# Fitting an antibody Fv to a helix-turn-helix protein

An arginine on a short helix marks this site on a helix-turn-helix protein from Ruminiclostridium cellobioparum. The binder was an antibody Fv. Structures and binding outcomes alike came from a structure prediction model, so they are plausible estimates rather than measurements.

Target sequence: MSTKNKLKANINGKQIKIRLIELGMSQVDLARATGASKHYINHIISGYRSGYKYREAIEKVLGIKSE

Starting design: VH: QVQLVQSGAEVRKPGASVKVSCKASGDTFSRYFISWVRQAPGQGLEWMGSIVPILGIAAYAQKFQGRVTITADESTSTAYMELSSLRSEDTAIYYCARESLGPSGFNSWGKGTLVTVSS VL: DIQMTQSPSTLSASIGDRVTITCRASEGIDFYVAWYQQKPGKAPKLLIYKADKLQSGAPSRFSGSGSGTDFTLTISSLQPDDFATYYCQQFYSFPDTFGGGTKLEIK

Here is the predicted structure of the unmutated complex.
């Protein structure tokens, strides 16, 4: 798989970043609201990892759909 | 502009449960923290737990060892705190408070609900 | 859990004095501190949020400072209405711990 395919697999992380800015929220704020660890949120946003464990909570807090 | 209206004072015996309500008016309810803070006579403020109503899942202070349940009903804009297995040490004023998710501190507080636990 | 150590527990002061109350967090919490004023029989009232932001309606003689672990609430010129108990609170991570409080008394 190419690096571009991995970046597409991380599109949720970029959407999360944009939505946080729109809502005036930090990654710390999202972690606190969803019950995820700050490290877990950071890994979702900056890494190749999906946010599957907290996906529904993140979507509800941010008002987004990541399908 | 949000008002948090709490249910009235309660008296309970040790071993019983109590459920306190907190109705929000004036603003949206779903994407806020609704938190419960208690204060025993002559003591400081103690955070008990918080809920984000749209999620329906609460975080709790470990001290309460599963005795507290915090819930929210979005259709009535009402949060609830139920404390079970009451002890005399649970005698306190129980406040609800609201905070935005991009936090600005607890800028709205209920007036408090006195819960008295006596044998 | 993040502990908030507030000092002093009691402070005696006179009208017109400059008053300083401190909180120390057991670990770094950036600017995630709020300060509350509470009078007997009343709910707490937010004064300062995000370490240094004055809440709407709070008197301008109140100010906050600090970041990381050390935070300060200052009253520049104490007024009769300011005799109350003050609490800091961290909201960096749950549990959202409060400091032990500072009772500000008239000298």
């Amino acid at each position: 798989m190419s690096t571009k395919n991995k970046l597409k697999a991380n599109i949720n992380g970029k959407q999360i970043k944009i939505r946080l800015i729109e809502l005036g929220m930090s990654q710390v704020d999202l972690a606190r609201a969803t019950g995820a660890s700050k490290h877990y949120i950071n890994h979702i946003i900056s890494g190749y990892r999906s946010g599957y464990k907290y996906r529904e909570a993140i979507e509800k807090v941010l008002g987004i759909k990541s399908e | 502009q949000v008002q948090l209206v709490q249910s009235g004072a309660e008296v309970r015996k040790p071993g019983a449960s109590v459920k306190v309500s907190c109705k929000a008016s004036g603003d949206t309810f779903s994407r806020y923290f609704i938190s419960w803070v208690r204060q025993a006579p002559g003591q400081g403020l103690e955070w008990m737990g918080s809920i984000v109503p749209i999620l329906g899942i609460a975080a709790y202070a470990q001290k309460f060892q599963g005795r507290v349940t915090i819930t929210a009903d979005e259709s009535t804009s009402t949060a609830y705190m139920e404390l079970s297995s009451l002890r005399s040490e649970d005698t306190a004023i129980y406040y609800c408070a609201r905070e935005s998710l991009g936090p600005s501190g607890f800028n709205s507080w209920g007036k408090g609900t006195l819960v008295t636990v006596s044998s | 859990d993040i502990q908030m150590t507030q000092s002093p527990s009691t402070l005696s002061a006179s009208i017109g004095d400059r008053v300083t109350i401190t909180c120390r967090a057991s670990e770094g919490i950036d600017f995630y501190v709020a300060w509350y004023q509470q009078k007997p029989g009343k709910a707490p009232k937010l004064l300062i949020y995000k370490a240094d932001k004055l809440q709407s309606g709070a008197p301008s003689r109140f100010s906050g400072s600090g970041s990381g672990t050390d935070f300060t609430l200052t009253i520049s010129s104490l007024q009769p209405d300011d005799f109350a108990t003050y609490y800091c609170q961290q909201f960096y991570s749950f549990p959202d711990t409060f400091g032990g409080g500072t009772k500000l008394e008239i000298k």

Binder residues are prefixed VH or VL, and all others belong to the target. Numbering is sequential along each chain and follows no antibody scheme. In the starting complex, VH E99 and VL D96 formed salt bridges with that arginine, R32, while CDR-H2 lay against A57, K60 and V61 on another helix. Each round altered the parent, the best design up to that point.

## 1. VH F33D and VL Y92Q

VH F33 rested on R32 and A33, and VL Y92 on V28 and K38. With aspartate and glutamine in their places, the design was far less likely to bind, by the model. No reliable pose emerged. Both changes exchanged a ring for a smaller polar group, probably sacrificing nonpolar contact.

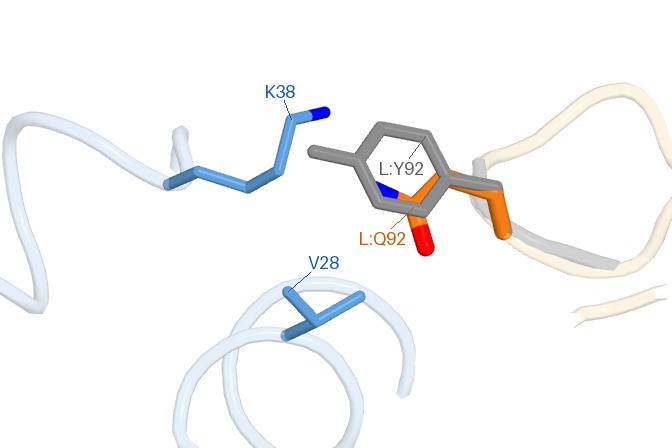
VL Y92Q near V28 and K38, overlaid on the parent's pose, with the old side chain gray, the new one orange and target residues blue. Here and below, any dashes link polar atoms that lie close in one sampled model; the text follows the consensus of the predictions, so the two can differ.

## 2. VH L55W and VL S93G

VH L55 touched A57, K60 and V61, whereas VL S93 had no lasting partner. The predicted chance of binding fell sharply, and the variant could not be placed with confidence. Tryptophan may have been too bulky, or glycine may have loosened CDR-L3.

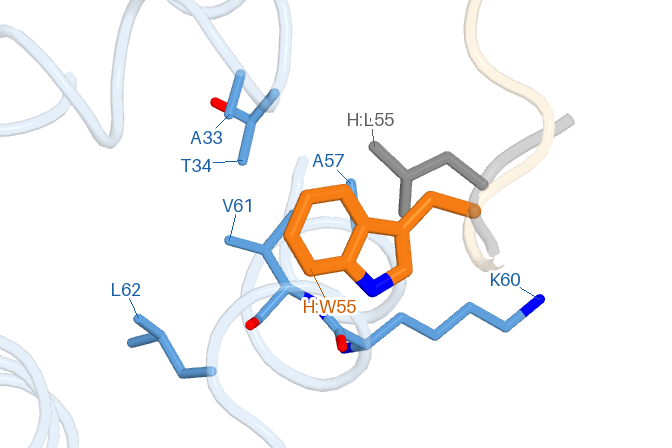
VH L55W near A57, K60 and V61, overlaid on the parent's pose.

## 3. VL S93P and VL F94Y

These changes replaced the noncontacting VL S93 and its neighbour VL F94, which leaned on R32. The model judged binding much less likely and found no dependable pose. Proline could have distorted the loop, though the added hydroxyl could also have contributed.

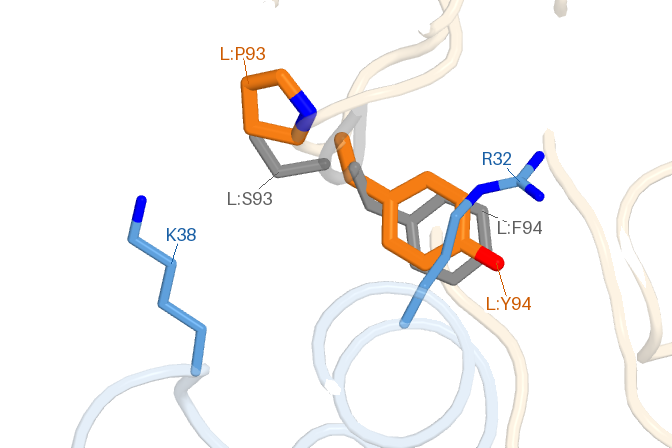
VL S93P and VL F94Y with R32 and K38.

## 4. VL Y32E and VL F91M

VL Y32 hydrogen-bonded to S26 and D29 and touched V28, while the backbone of VL F91 bonded to R32. Binding became far less likely in the model, and the pose was uncertain. Glutamate plausibly put a repelling charge beside D29, and methionine may have supported the loop less well.

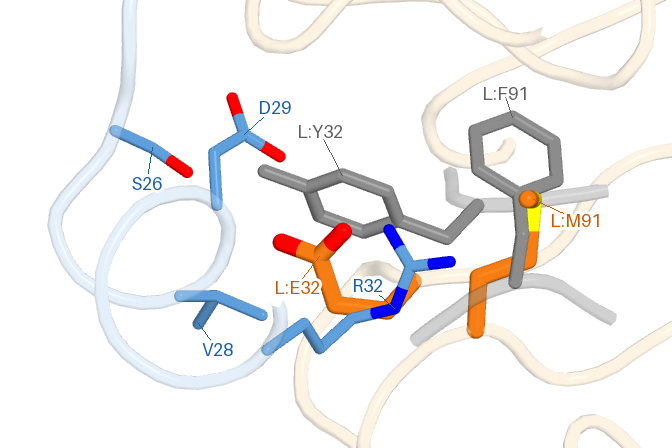
VL Y32E and VL F91M with S26, V28, D29 and R32.

## 5. VH F33Y and VL Y32F

One hydroxyl was added to VH F33, beside R32 and A33, and another was removed from VL Y32, the partner of S26 and D29. By the model, this variant was much less likely to bind, and it lacked a trustworthy pose. Losing the tyrosine's hydrogen bonds was a plausible cause, although the pair could not establish it.

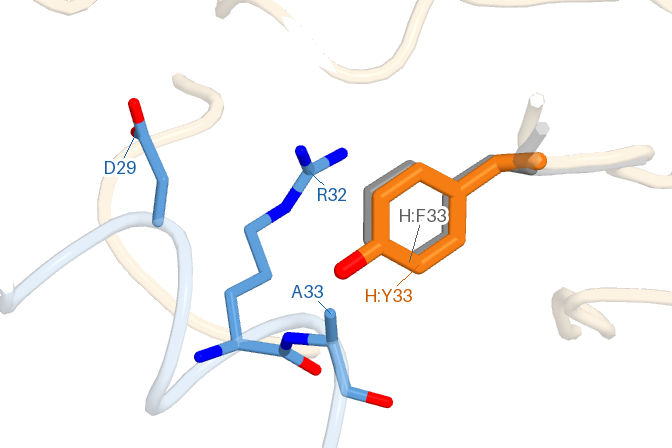
VH F33Y near D29, R32 and A33, overlaid on the parent's pose.

## 6. VH R31T and VL F94M

VH R31 hydrogen-bonded to the backbone of K60, and VL F94 lay against R32. The model rated the variant less likely to bind and left its placement unresolved. Threonine was probably too short to reach the K60 backbone, but the methionine's share remained unknown.

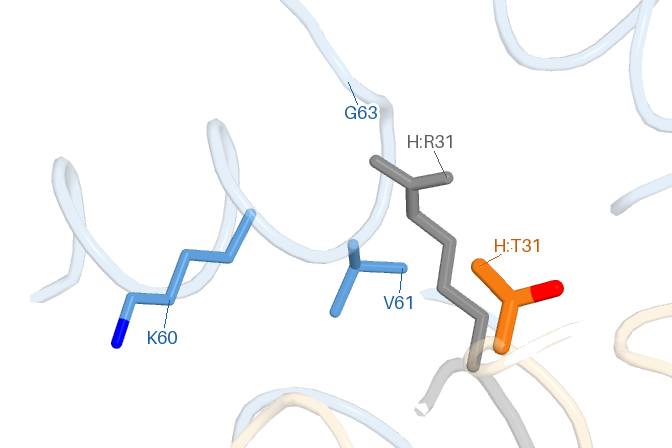
VH R31T with K60, V61 and G63.

## 7. VH I57L and VL D52T

Neither VH I57 nor VL D52 made a persistent contact with the target. The changed design was more likely to bind, by the model, and became the parent. VH L57 now reached T34 and VH L101 gained A33, while VL T52 stayed out of contact. Leucine branches farther from the backbone than isoleucine, which may have suited T34, though an indirect effect of the threonine was also possible.

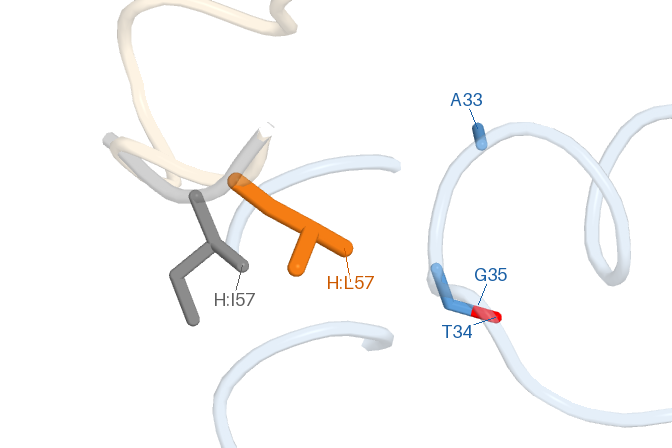
VH I57L with A33, T34 and G35.

## 8. VH L55M and VL D96N

VH L55 sat against A57, K60 and V61, and VL D96 paired with R32. The modelled likelihood of binding dropped steeply, with no convincing pose. Asparagine removed the charge needed for a salt bridge, and flexible methionine may have fitted the helix less snugly.

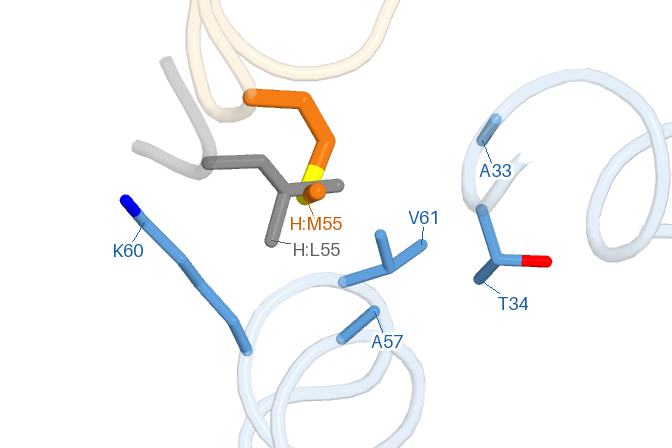
VH L55M with A57, K60 and V61.

## 9. VH L55P and VH L57I

Proline replaced VH L55 at the A57–V61 patch, and VH L57, which touched T34, reverted to isoleucine. This pair left binding far less likely by the model, which settled on no pose. Since the starting design had accommodated isoleucine, suspicion fell mainly on proline, which shortens the side chain and constrains the backbone.

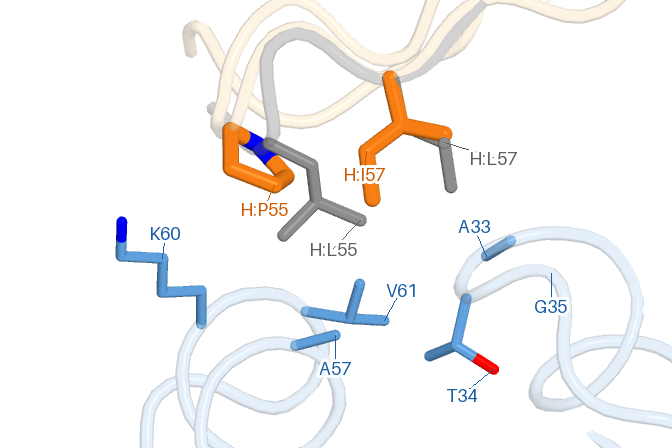
VH L55P and VH L57I near T34, A57, K60 and V61, overlaid on the parent's pose.

## 10. VH L55Y and VL F94I

VH L55 covered A57, K60 and V61, and VL F94 flanked R32. The variant was predicted to be less likely to bind, and its pose shifted. VH Y55 touched V61 and made a backbone hydrogen bond with K60, while VL I94 met R32 and G35. VH L57 moved from T34 to A57 and K60, and the VH G102 backbone bonded to D29, but VH I54 lost K60 and VH L101 lost M25. The new contacts apparently did not repay the displaced packing.

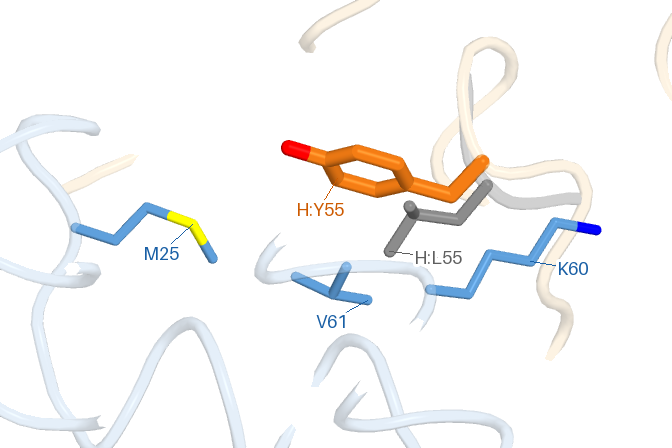
VH L55Y with M25, K60 and V61, the parent overlaid on the new pose.

## 11. VH V52L and VH G102I

VH V52 only grazed A33, and VH G102 scarcely reached M25 and D29. Enlarging both made binding more likely in the model, and both were carried forward. VH L52 settled against A33 and VH I102 against M25, although VH L101 gave up A33 and V61. The larger aliphatic groups probably filled gaps over nonpolar surface.

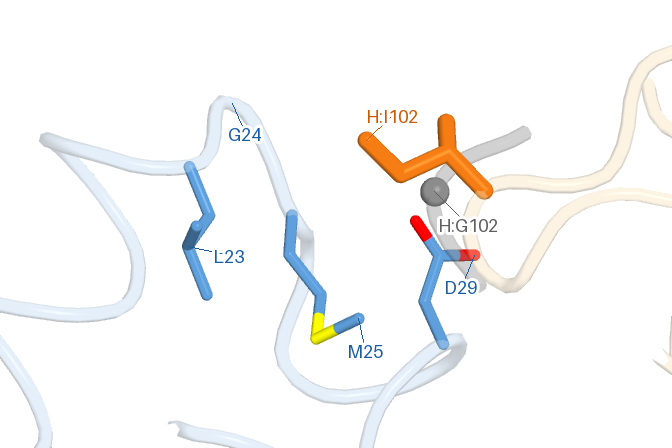
VH G102I with L23, G24, M25 and D29.

## 12. VL Y92Q and VL D96N

VL Y92 spanned V28 and K38, and VL D96 held its salt bridge to R32. The model found this combination much less likely to bind. VL Q92 merely brushed V28 and R32, and VL N96 hardly met R32. Hydrogen bonds from VL Y32 to D29 and from VL F91 to R32 disappeared, despite new contacts of VH I102 with G24 and VH P103 with R32. Removing the ring and the charge together seemed to loosen the whole VL grip.

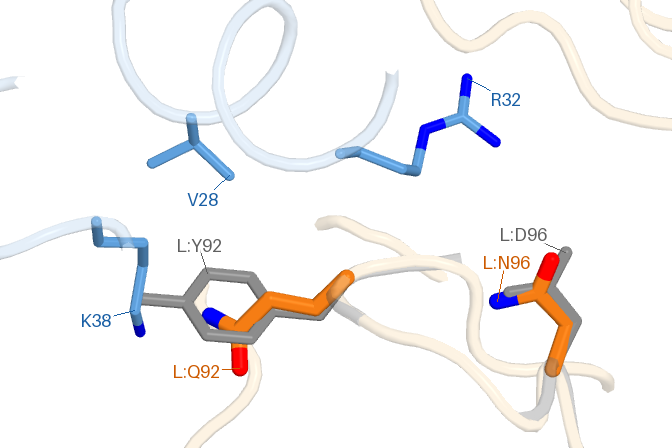
VL Y92Q and VL D96N with V28, R32 and K38.

## 13. VH F33L and VH L52Y

In the parent, VH F33 and VH L52 both rested on A33. Prospects of binding, as modelled, declined greatly. VH L33 only skimmed R32, and VH Y52 lay against G35. VH R31 lost its bonds to the K60 and V61 backbone, and VH L55 left K60, though a few contacts formed around D29 and R32. A smaller residue beside a bulkier one probably spoiled the fit over A33.

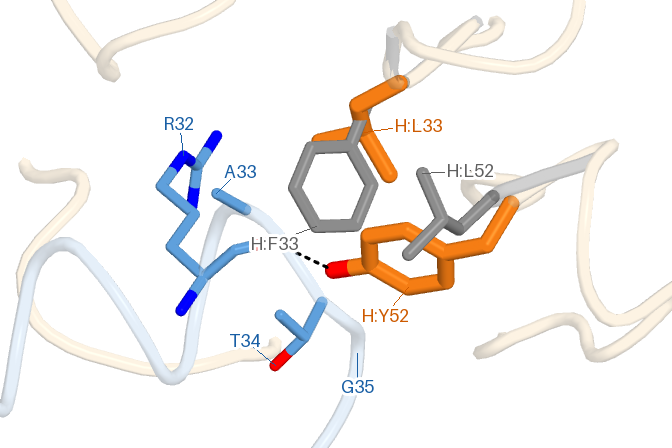
VH F33L and VH L52Y with R32, A33, T34 and G35, the parent overlaid on the new pose.

## 14. VH I54L and VH E99M

VH I54 touched K60, and VH E99 formed a salt bridge with R32. By the model, the resulting design was more likely to bind, and it became the parent. VH L54 reached both K60 and V61, taking over the latter from VH L55, and VH I102 added L23. VH M99 made only marginal contact with R32. That salt bridge was therefore dispensable in this setting, perhaps because VL D96 still paired with the arginine while nonpolar packing grew.

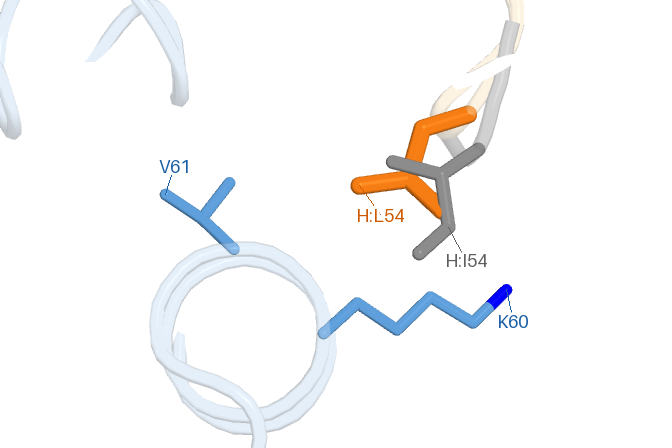
VH I54L with K60 and V61.

## 15. VH F33Y and VL F94P

VH F33 lay on R32 and A33, and VL F94 on R32. The predicted likelihood of binding was essentially unchanged, so the parent was retained. VH Y33 kept both contacts and hydrogen-bonded to the A33 backbone, while VL P94 still touched R32. Tolerance of this tyrosine pointed toward VL Y32F as the problem in round 5, although the backgrounds differed.

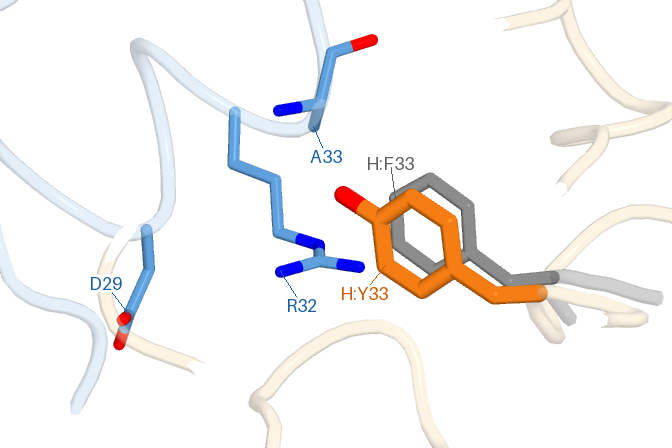
VH F33Y with D29, R32 and A33.

## What the target favors

The best design came from round 14 and carried VH V52L, I54L, I57L, E99M and G102I, together with VL D52T. By the model it was far more likely to bind than the starting design, though its interface was predicted with only moderate confidence.

Final design: VH: QVQLVQSGAEVRKPGASVKVSCKASGDTFSRYFISWVRQAPGQGLEWMGSILPLLGLAAYAQKFQGRVTITADESTSTAYMELSSLRSEDTAIYYCARMSLIPSGFNSWGKGTLVTVSS VL: DIQMTQSPSTLSASIGDRVTITCRASEGIDFYVAWYQQKPGKAPKLLIYKATKLQSGAPSRFSGSGSGTDFTLTISSLQPDDFATYYCQQFYSFPDTFGGGTKLEIK

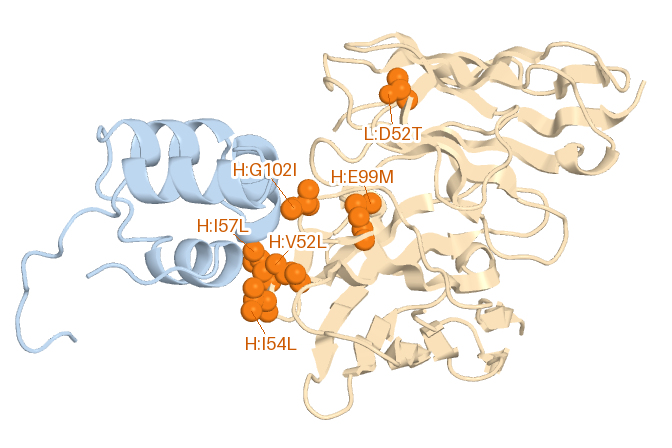
The final complex, with the target pale blue, the binder pale orange and side chains that differ from the start as orange spheres.

Because every round paired two changes, preferences at single positions remain inferences. Around R32, the predictions favored an acid at VL 96, the backbone hydrogen bond from VL F91, and phenylalanine or tyrosine at VH 33. VL 94 could hold phenylalanine or, alongside VH Y33, proline, and a second acid at VH 99 was unnecessary. Tyrosines suited VL 32, bonding to S26 and D29, and VL 92, covering V28 and K38.

Elsewhere, the predictions favored medium-sized aliphatic side chains: leucines at VH 52, 54, 55 and 57 against A33, T34, A57, K60 and V61, with VH L101 and VH I102 over the L23–M25 patch. The long VH R31 supplied hydrogen bonds to the K60 and V61 backbone. The model disfavored variants that neutralized VL D96, removed the VL Y32 hydroxyl, stripped the ring from VH 33 or VL 92, shortened VH R31, put tyrosine at VH 52, or replaced VH L55 with any residue tried.